User: How does this minibinder sit on its target, a bacterial DUF2199 domain-containing protein?

Target: MSYQCACCGETHQGLPDIGSAAPWPMYTIPEQEREQRVRLTKDTCVIDEQEFFVRGVLEIPVHGQEQTFGFGVWVSQSEDHFRCYQKHPDANDIGPFFGWLCTEIQIFAPTLSLKTKAHFQGNGLRPWIELEPTDHPLAVAQREGISLDRAWEIVHEYLPKK

Starting design: MKEEIIKYLEEIIAILSKKELSKEDQEEARMHFYAVFALMPKEDMERAIAELAEIGGLGVLAGNPLKDNPEIKERVRQLAKKLLEEWRSR

Predicted starting complex, target first:
């Protein structure tokens, strides 16, 4: 299940997941203030004890492939929904919960503030992120899928060349 | 990118001009500010954030309902208008 990238020549184990380390709002905070104001884990972020974010996966079907193309993304959550997720991190019967996309995916920009629903999958899986079905190219891509060639074009934009 | 910044600023102003703001309205306005900041060059973003912080804007958008702070709401709306004019003239 590995693929040699036509762009860089590197062998990849399936289509790579492109991820973001933190929700974009964290980067609006001066770096020297982040230790005091931000609580960031691999799966959650809380800013000023008032803004709440969870990490999920935004999957895009790839035509002719069983694998999906995915972005690791951050979405906002209300405090109540965030606390519900914290209390039941492996539940598959909570939600779906509304939120706003808080990751800028450059090739589809602007993607901040797109409306989302987070579907909680259980089984150690991160929330699956559904975009509101608008005409936005990322929403169309999630709904309709992309070609394998298109998936590799996107990967090429995000992977360093060697 | 310029056009998208202008569009978000126009939407922020429209939201903050409503007679009554819901919690969803305040969240939408805050997210539109984040979208604007992500599209701006870093120096412009930092300047706008500093101005917003001086008037308590981002903290109020995150923590305090703007309907309960009409002076701050108006100052945030005026900042959005100032930014809109600046970006329209670029």
């Amino acid at each position: 299940m590995s693929y040699q990238c036509a762009c860089c020549g590197e062998t990849h184990q399936g289509l790579p997941d492109i991820g973001s380390a933190a929700p974009w709002p964290m980067y609006t905070i001066p770096e020297q203030e982040r230790e005091q104001r931000v609580r960031l884990t691999k799966d959650t972020c809380v800013i000023d004890e008032q803004e709440f974010f969870v990490r999920g996966v935004l999957e895009i079907p790839v035509h002719g492939q069983e694998q999906t193309f995915g972005f690791g993304v951050w979405v906002s959550q209300s405090e109540d929904h965030f606390r519900c997720y914290q209390k039941h991190p492996d539940a598959n019967d909570i939600g779906p919960f509304f939120g706003w996309l808080c990751t800028e995916i450059q090739i589809f920009a602007p993607t901040l503030s797109l409306k989302t629903k987070a579907h909680f999958q259980g089984n150690g899986l991160r929330p699956w992120i559904e975009l509101e079905p608008t005409d936005h190219p990322l929403a169309v891509a999630q709904r309709e899928g992309i070609s394998l060639d298109r998936a590799w074009e996107i990967v090429h934009e995000y992977l360093p060349k060697k | 990118m310029k056009e998208e910044i202008i569009k978000y600023l126009e939407e922020i102003i429209a939201i903050l001009s409503k007679k009554e703001l819901s919690k969803e309205d305040q969240e939408e306005a805050r997210m539109h500010f984040y979208a604007v900041f992500a599209l701006m060059p870093k120096e412009d973003m930092e300047r706008a954030i500093a101005e917003l912080a001086e008037i308590g804007g981002l903290g109020v958008l995150a923590g305090n309902p703007l309907k309960d702070n009409p002076e701050i709401k108006e100052r945030v709306r005026q900042l959005a208008k100032k930014l809109l004019e600046e970006w329209r003239s670029r």

Advisor: Mostly through helix 2. Binder Tyr34 lies against target Pro25 and Thr28 and hydrogen-bonds to Trp24 and Glu51, while binder Arg30 forms a salt bridge with that glutamate. Binder Met31 rests on target Trp100, and Ala35 and Ala38 on target Leu112. From helix 1, Glu4 and Tyr8 reach target Pro110. The structures and binding outcomes here are all predictions, with no experimental measurements behind them.

User: Call the best design so far the reference. What does the swap Y34K do?

Advisor: Predicted binding is far weaker, so the starting design stays the reference. No reliable pose emerges. A flexible, charged lysine probably cannot replace the ring's broad contact with target Pro25 and Thr28, even with Glu51 nearby.

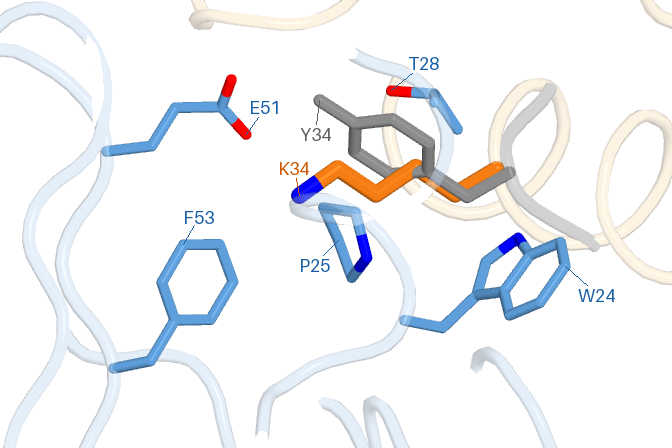
Y34K laid onto the earlier pose, with the old side chain gray, the new one orange and target residues, including Trp24, Pro25, Thr28 and Glu51, blue. Dashes in these pictures mark polar contacts in a single prediction; the text follows the consensus of the predictions, so the two can differ.

User: And Y8P/Y34R?

Advisor: This is a much poorer predicted binder and is dropped. Its placement is uncertain. Arginine removes the same ring, and proline may disturb helix 1 where Tyr8 met target Pro110, but their effects cannot be separated.

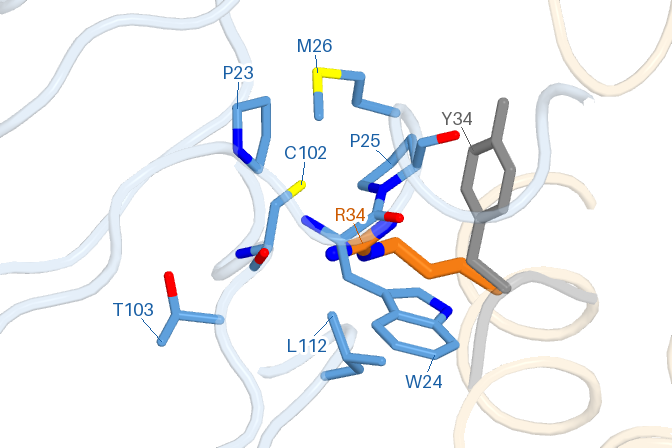
Y34R laid onto the earlier pose, near target Trp24, Pro25 and Leu112.

User: What about H32K, in helix 2?

Advisor: It is predicted to strengthen binding and becomes the reference. Lysine only grazes target Ser113, as histidine did, while binder Met45 in helix 3 gains contact with target Trp24. The local contacts do not explain the gain.

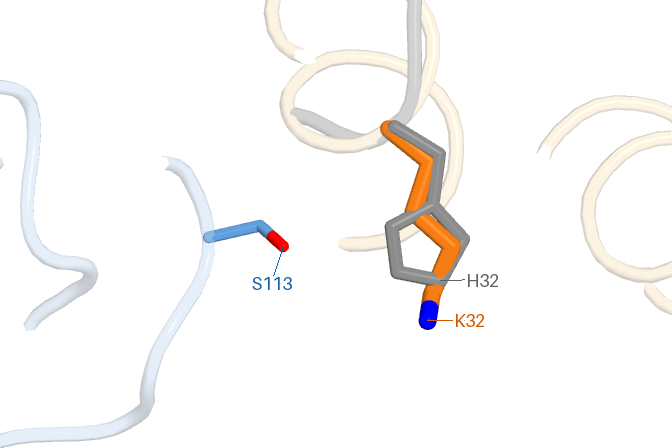
H32K beside target Ser113.

User: What happens on adding E4Y/G59V?

Advisor: Predicted binding is stronger, and both swaps carry forward. Tyr4 keeps the contact with target Pro110, plausibly a better match because aromatic rings stack well on proline. Loop residue 59 loses its faint touch on target Gln50, and binder Lys32 now hydrogen-bonds to target Ser113. Neither swap can take sole credit.

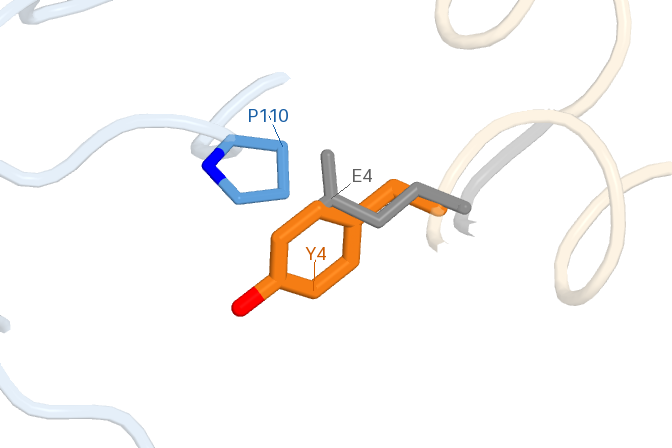
E4Y beside target Pro110.

User: How does Y4L compare?

Advisor: It is expected to reduce affinity, so Tyr4 stays. Leucine still meets target Pro110, but binder Tyr8 loses that contact and Lys32 lets go of target Ser113. The ring may seat helix 1 better.

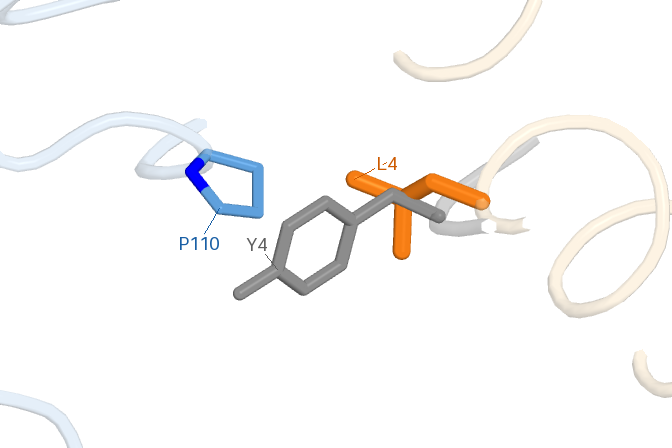
Y4L beside target Pro110.

User: What does F37L do?

Advisor: Predicted binding is essentially unchanged, and the reference keeps Phe37. That helix 2 ring only skimmed target Trp24 and Thr28. Leucine settles against Trp24, but the hydrogen bond from Lys32 to target Ser113 disappears, perhaps an even trade.

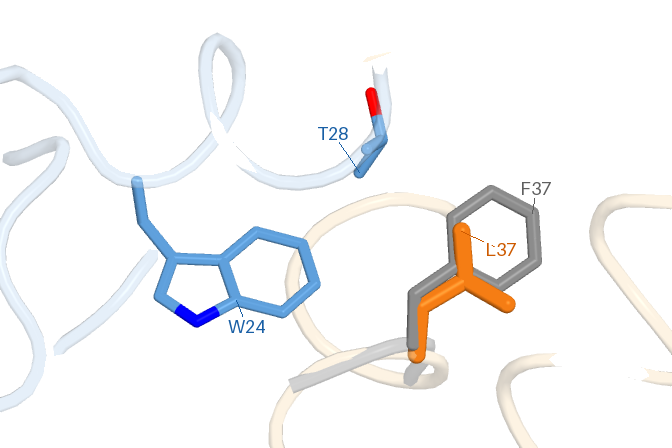
F37L with target Trp24 and Thr28.

User: And Y34F/M45I?

Advisor: This step is predicted to weaken binding sharply and is discarded. Phe34 still covers target Pro25 and Thr28 but lacks the hydroxyl to bond with Glu51. Ile45 loses methionine's contact with target Trp24. Either loss could matter.

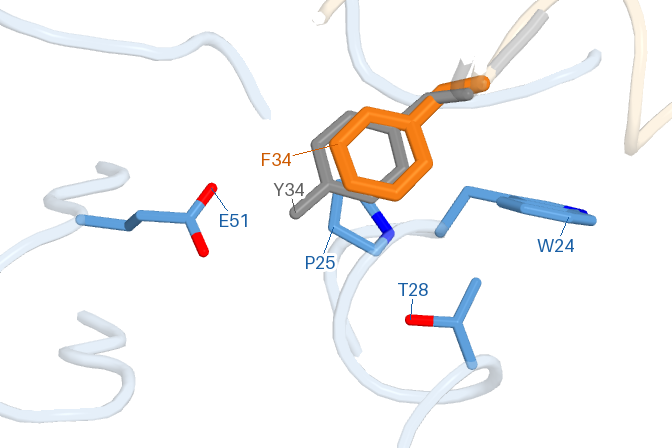
Y34F with target Trp24, Pro25, Thr28 and Glu51.

User: What comes of Y8L/M31F/V60S?

Advisor: A poorer predicted binder, so the reference holds. Phe31 extends beyond target Trp100 to Ser76, Cys102 and Ser113, but Leu8 leaves target Pro110 and binder Lys32 loses Ser113. Loop residue 60 has no lasting contact either way. More contact at one position need not improve the whole.

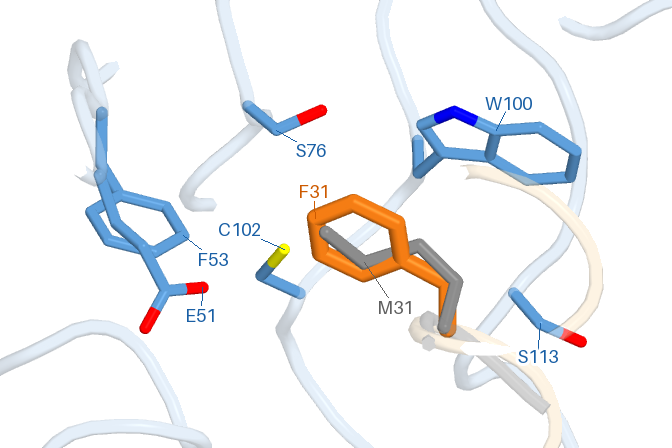
M31F among target Ser76, Trp100, Cys102 and Ser113.

User: How about R30N/K32S?

Advisor: Predicted binding is weaker, and neither swap is kept. Asn30 gives up the salt bridge to target Glu51, and Ser32 the hydrogen bond to target Ser113. These neutral side chains are probably too short to reach.

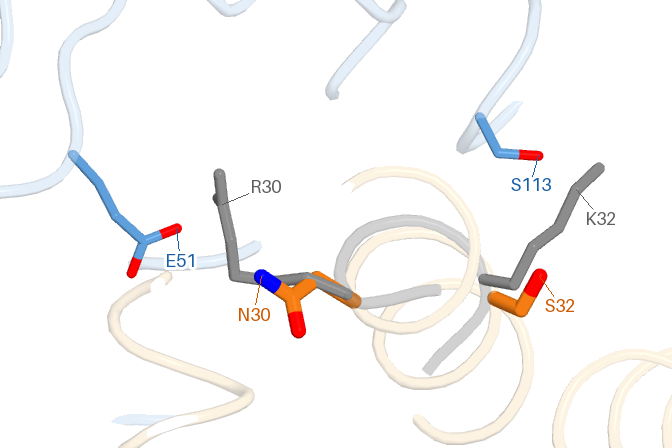
R30N/K32S with target Glu51 and Ser113.

User: And E28A/F37M?

Advisor: Expected affinity is about the same, leaving the reference in place. Binder Ala28 touches target Trp100 as glutamate did, suggesting the charge is dispensable. Met37 lies more firmly on target Trp24 than phenylalanine, without evident benefit.

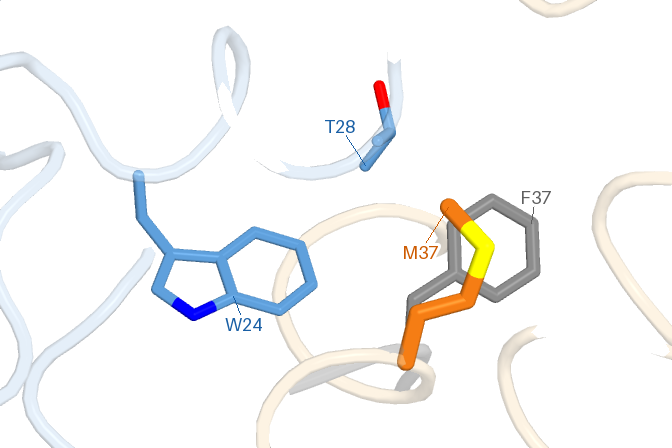
F37M with target Trp24 and Thr28.

User: What does Y8V/Y34V/G63S give?

Advisor: Much weaker predicted binding, so it is set aside. No dependable pose shows the new contacts. Valines replace the rings that met target Pro110 and Pro25, and their branching suits helices poorly. Ser63 alters the loop near target Gln50. Any of these may contribute.

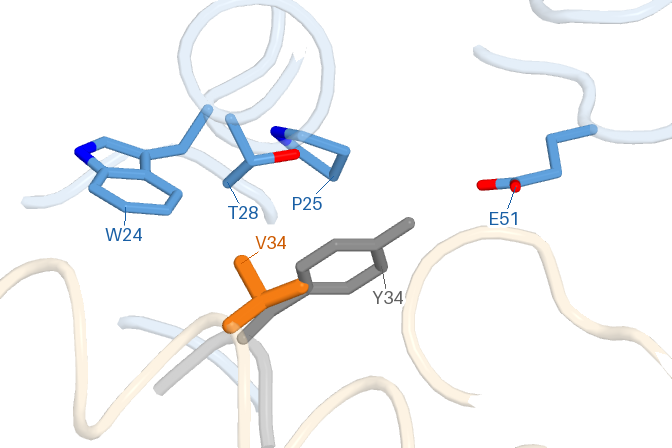
Y34V with target Trp24, Pro25, Thr28 and Glu51.

User: What about A35L/G63Q?

Advisor: The pair is expected to reduce affinity greatly and is dropped. Leu35 still meets target Leu112, and Gln63 makes fuller contact with target Gln50, but binder Lys32 parts from target Ser113. Leucine may be too bulky where alanine let helix 2 sit close, or the loop may need glycine's flexibility.

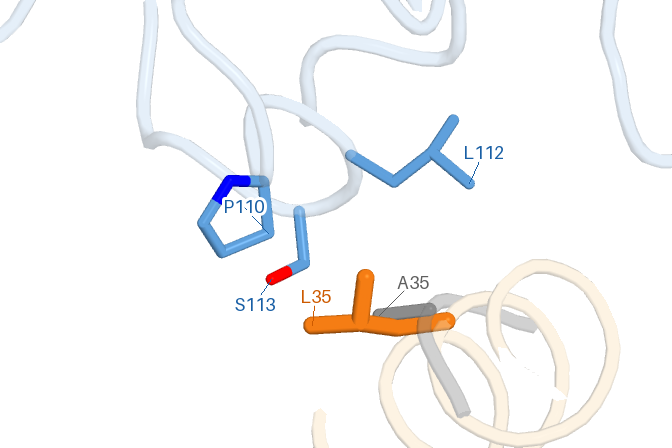
A35L with target Pro110, Leu112 and Ser113.

User: How does F37L/A38K/M45K fare?

Advisor: It is expected to enhance affinity and becomes the reference. Where Ala38 touched only target Trp24, Lys38 also reaches Leu112 and Glu104, plausibly laying its carbon chain on nonpolar surface with its charge near the acid. Lys45 keeps the Trp24 contact, and Leu37 stays peripheral. Binder Val59 and Ala62 now meet target Gln50, although Tyr8 and Lys32 lose their hold. F37L alone was neutral earlier, which points toward the lysines without isolating either.

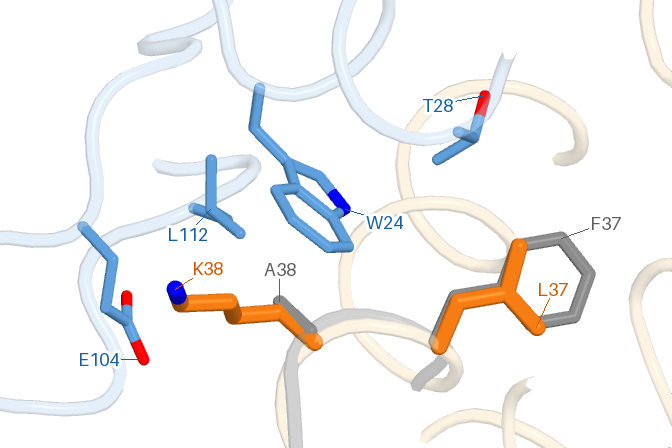
F37L/A38K with target Trp24, Thr28, Glu104 and Leu112.

User: And L58T/V59H/Q78E?

Advisor: This step is predicted to weaken binding and is not kept. Thr58 gains a hydrogen bond to target Arg37, but binder residues 59 and 62 shift from target Gln50 to Asp48 and Glu51, respectively. Binder Arg30 and Tyr34 lose some packing, so the rearranged loop may unsettle helix 2. Residue 78, in helix 4, stays off the interface.

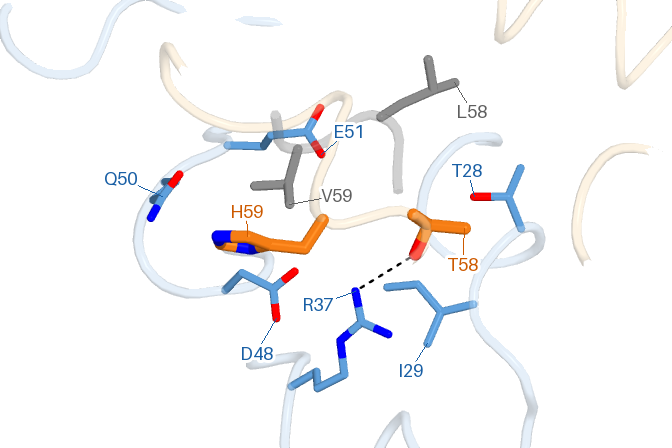
L58T/V59H with target Arg37, Asp48, Gln50 and Glu51.

User: What follows from M31Q/K38V/V59H?

Advisor: Predicted binding is far weaker, and the reference stands. Polar Gln31 keeps target Trp100 but loses Ser76. Val38 has lysine's neighbours but no charge to offer target Glu104. His59 only brushes target Gln50, and binder Tyr34 loses its backbone hydrogen bond with target Trp24. No single swap can be blamed.

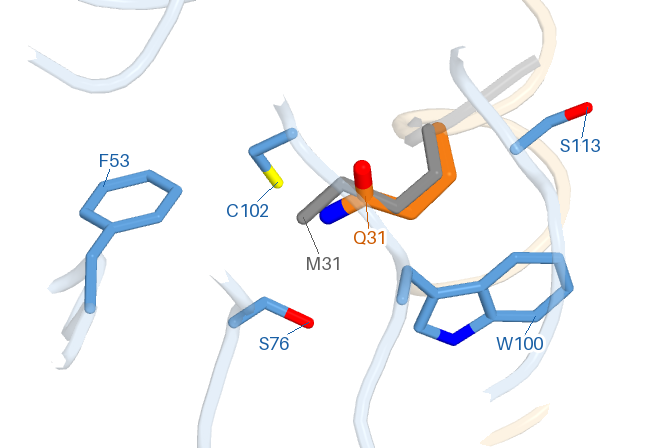
M31Q with target Ser76, Trp100 and Cys102.

User: What about R30V/K32M/A35L?

Advisor: It is a far poorer predicted binder and is discarded. There is no trustworthy pose, but valine cannot form Arg30's salt bridge with target Glu51, and Leu35 may again crowd target Leu112. Met32 replaces a lysine that hardly reached target Ser113.

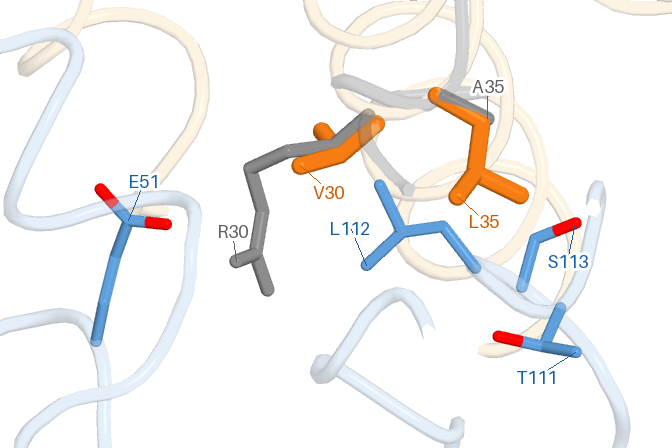
R30V/A35L laid onto the earlier pose, near target Glu51, Leu112 and Ser113.

User: And R30K/Y34I/A62L?

Advisor: These swaps are expected to reduce affinity steeply, so none is kept. Lys30 preserves the salt bridge, but Ile34 loses target Thr28 and the hydrogen bonds with Trp24 and Glu51. Leu62 comes away from target Gln50. Earlier steps make the missing tyrosine a likely cause, though it is not isolated here.

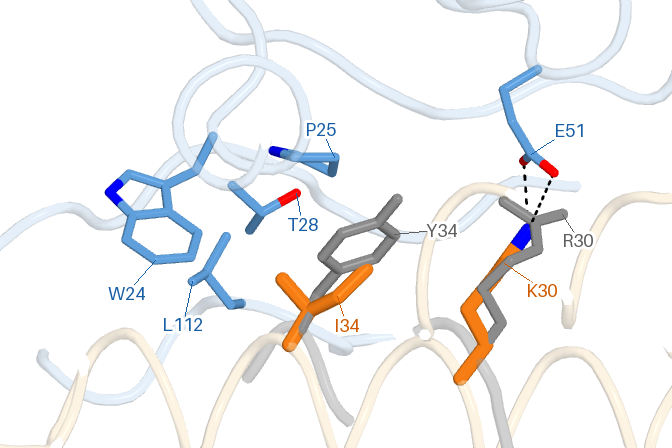
R30K/Y34I with target Trp24, Pro25, Thr28 and Glu51.

User: What does Y4E/K38P/V59Y do?

Advisor: Predicted binding is much weaker, and the reference is unchanged. Glu4 still touches target Pro110, but binder Leu39 no longer does. Pro38 loses target Glu104 and may kink helix 2, while Tyr59 moves from target Gln50 to Asp48. Each could play a part.

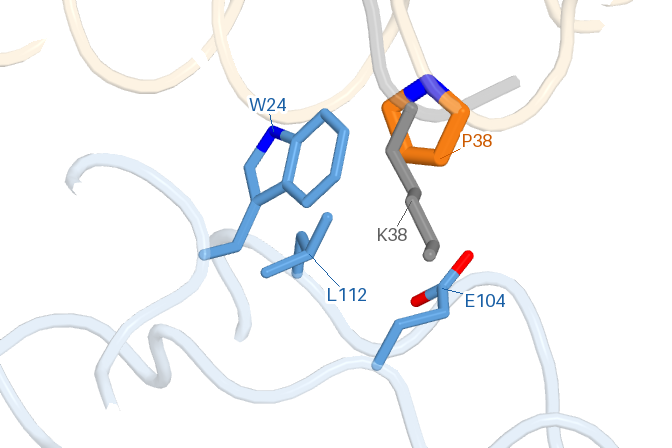
K38P with target Trp24, Glu104 and Leu112.

User: Which design is best overall?

Advisor: The one carrying E4Y/H32K/F37L/A38K/M45K/G59V. It is a far better predicted binder than the start, with a confidently modelled interface.

Final design: MKEYIIKYLEEIIAILSKKELSKEDQEEARMKFYAVLKLMPKEDKERAIAELAEIGGLVVLAGNPLKDNPEIKERVRQLAKKLLEEWRSR

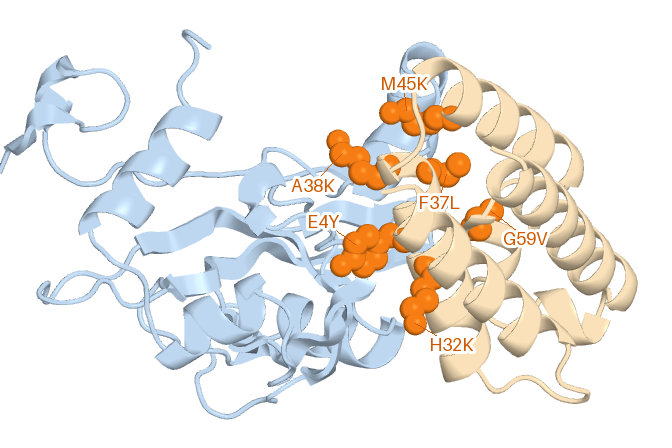
The whole final complex, with the target pale blue, the binder pale orange and side chains that differ from the start as orange spheres.

User: So what does this target want from a binder?

Advisor: The predictions favor a helix centred on Tyr34, with a ring to cover target Pro25 and Thr28 and a hydroxyl to reach Glu51. Around it, they favor a long positive side chain at 30 for target Glu51, methionine at 31 on target Trp100, and a small residue at 35 against target Leu112. Lysine suits 32 and, together, 38 and 45 near target Trp24. At the edges, they favor an aromatic residue at 4 on target Pro110 and a loop with Val59 and Ala62 beside target Gln50. Binder positions 28 and 37 appear tolerant.

They argue most clearly against replacing Tyr34. From combined swaps, and so less surely, they also disfavor removing the charge at 30, adding bulk at 35 and putting proline in the contacting helices.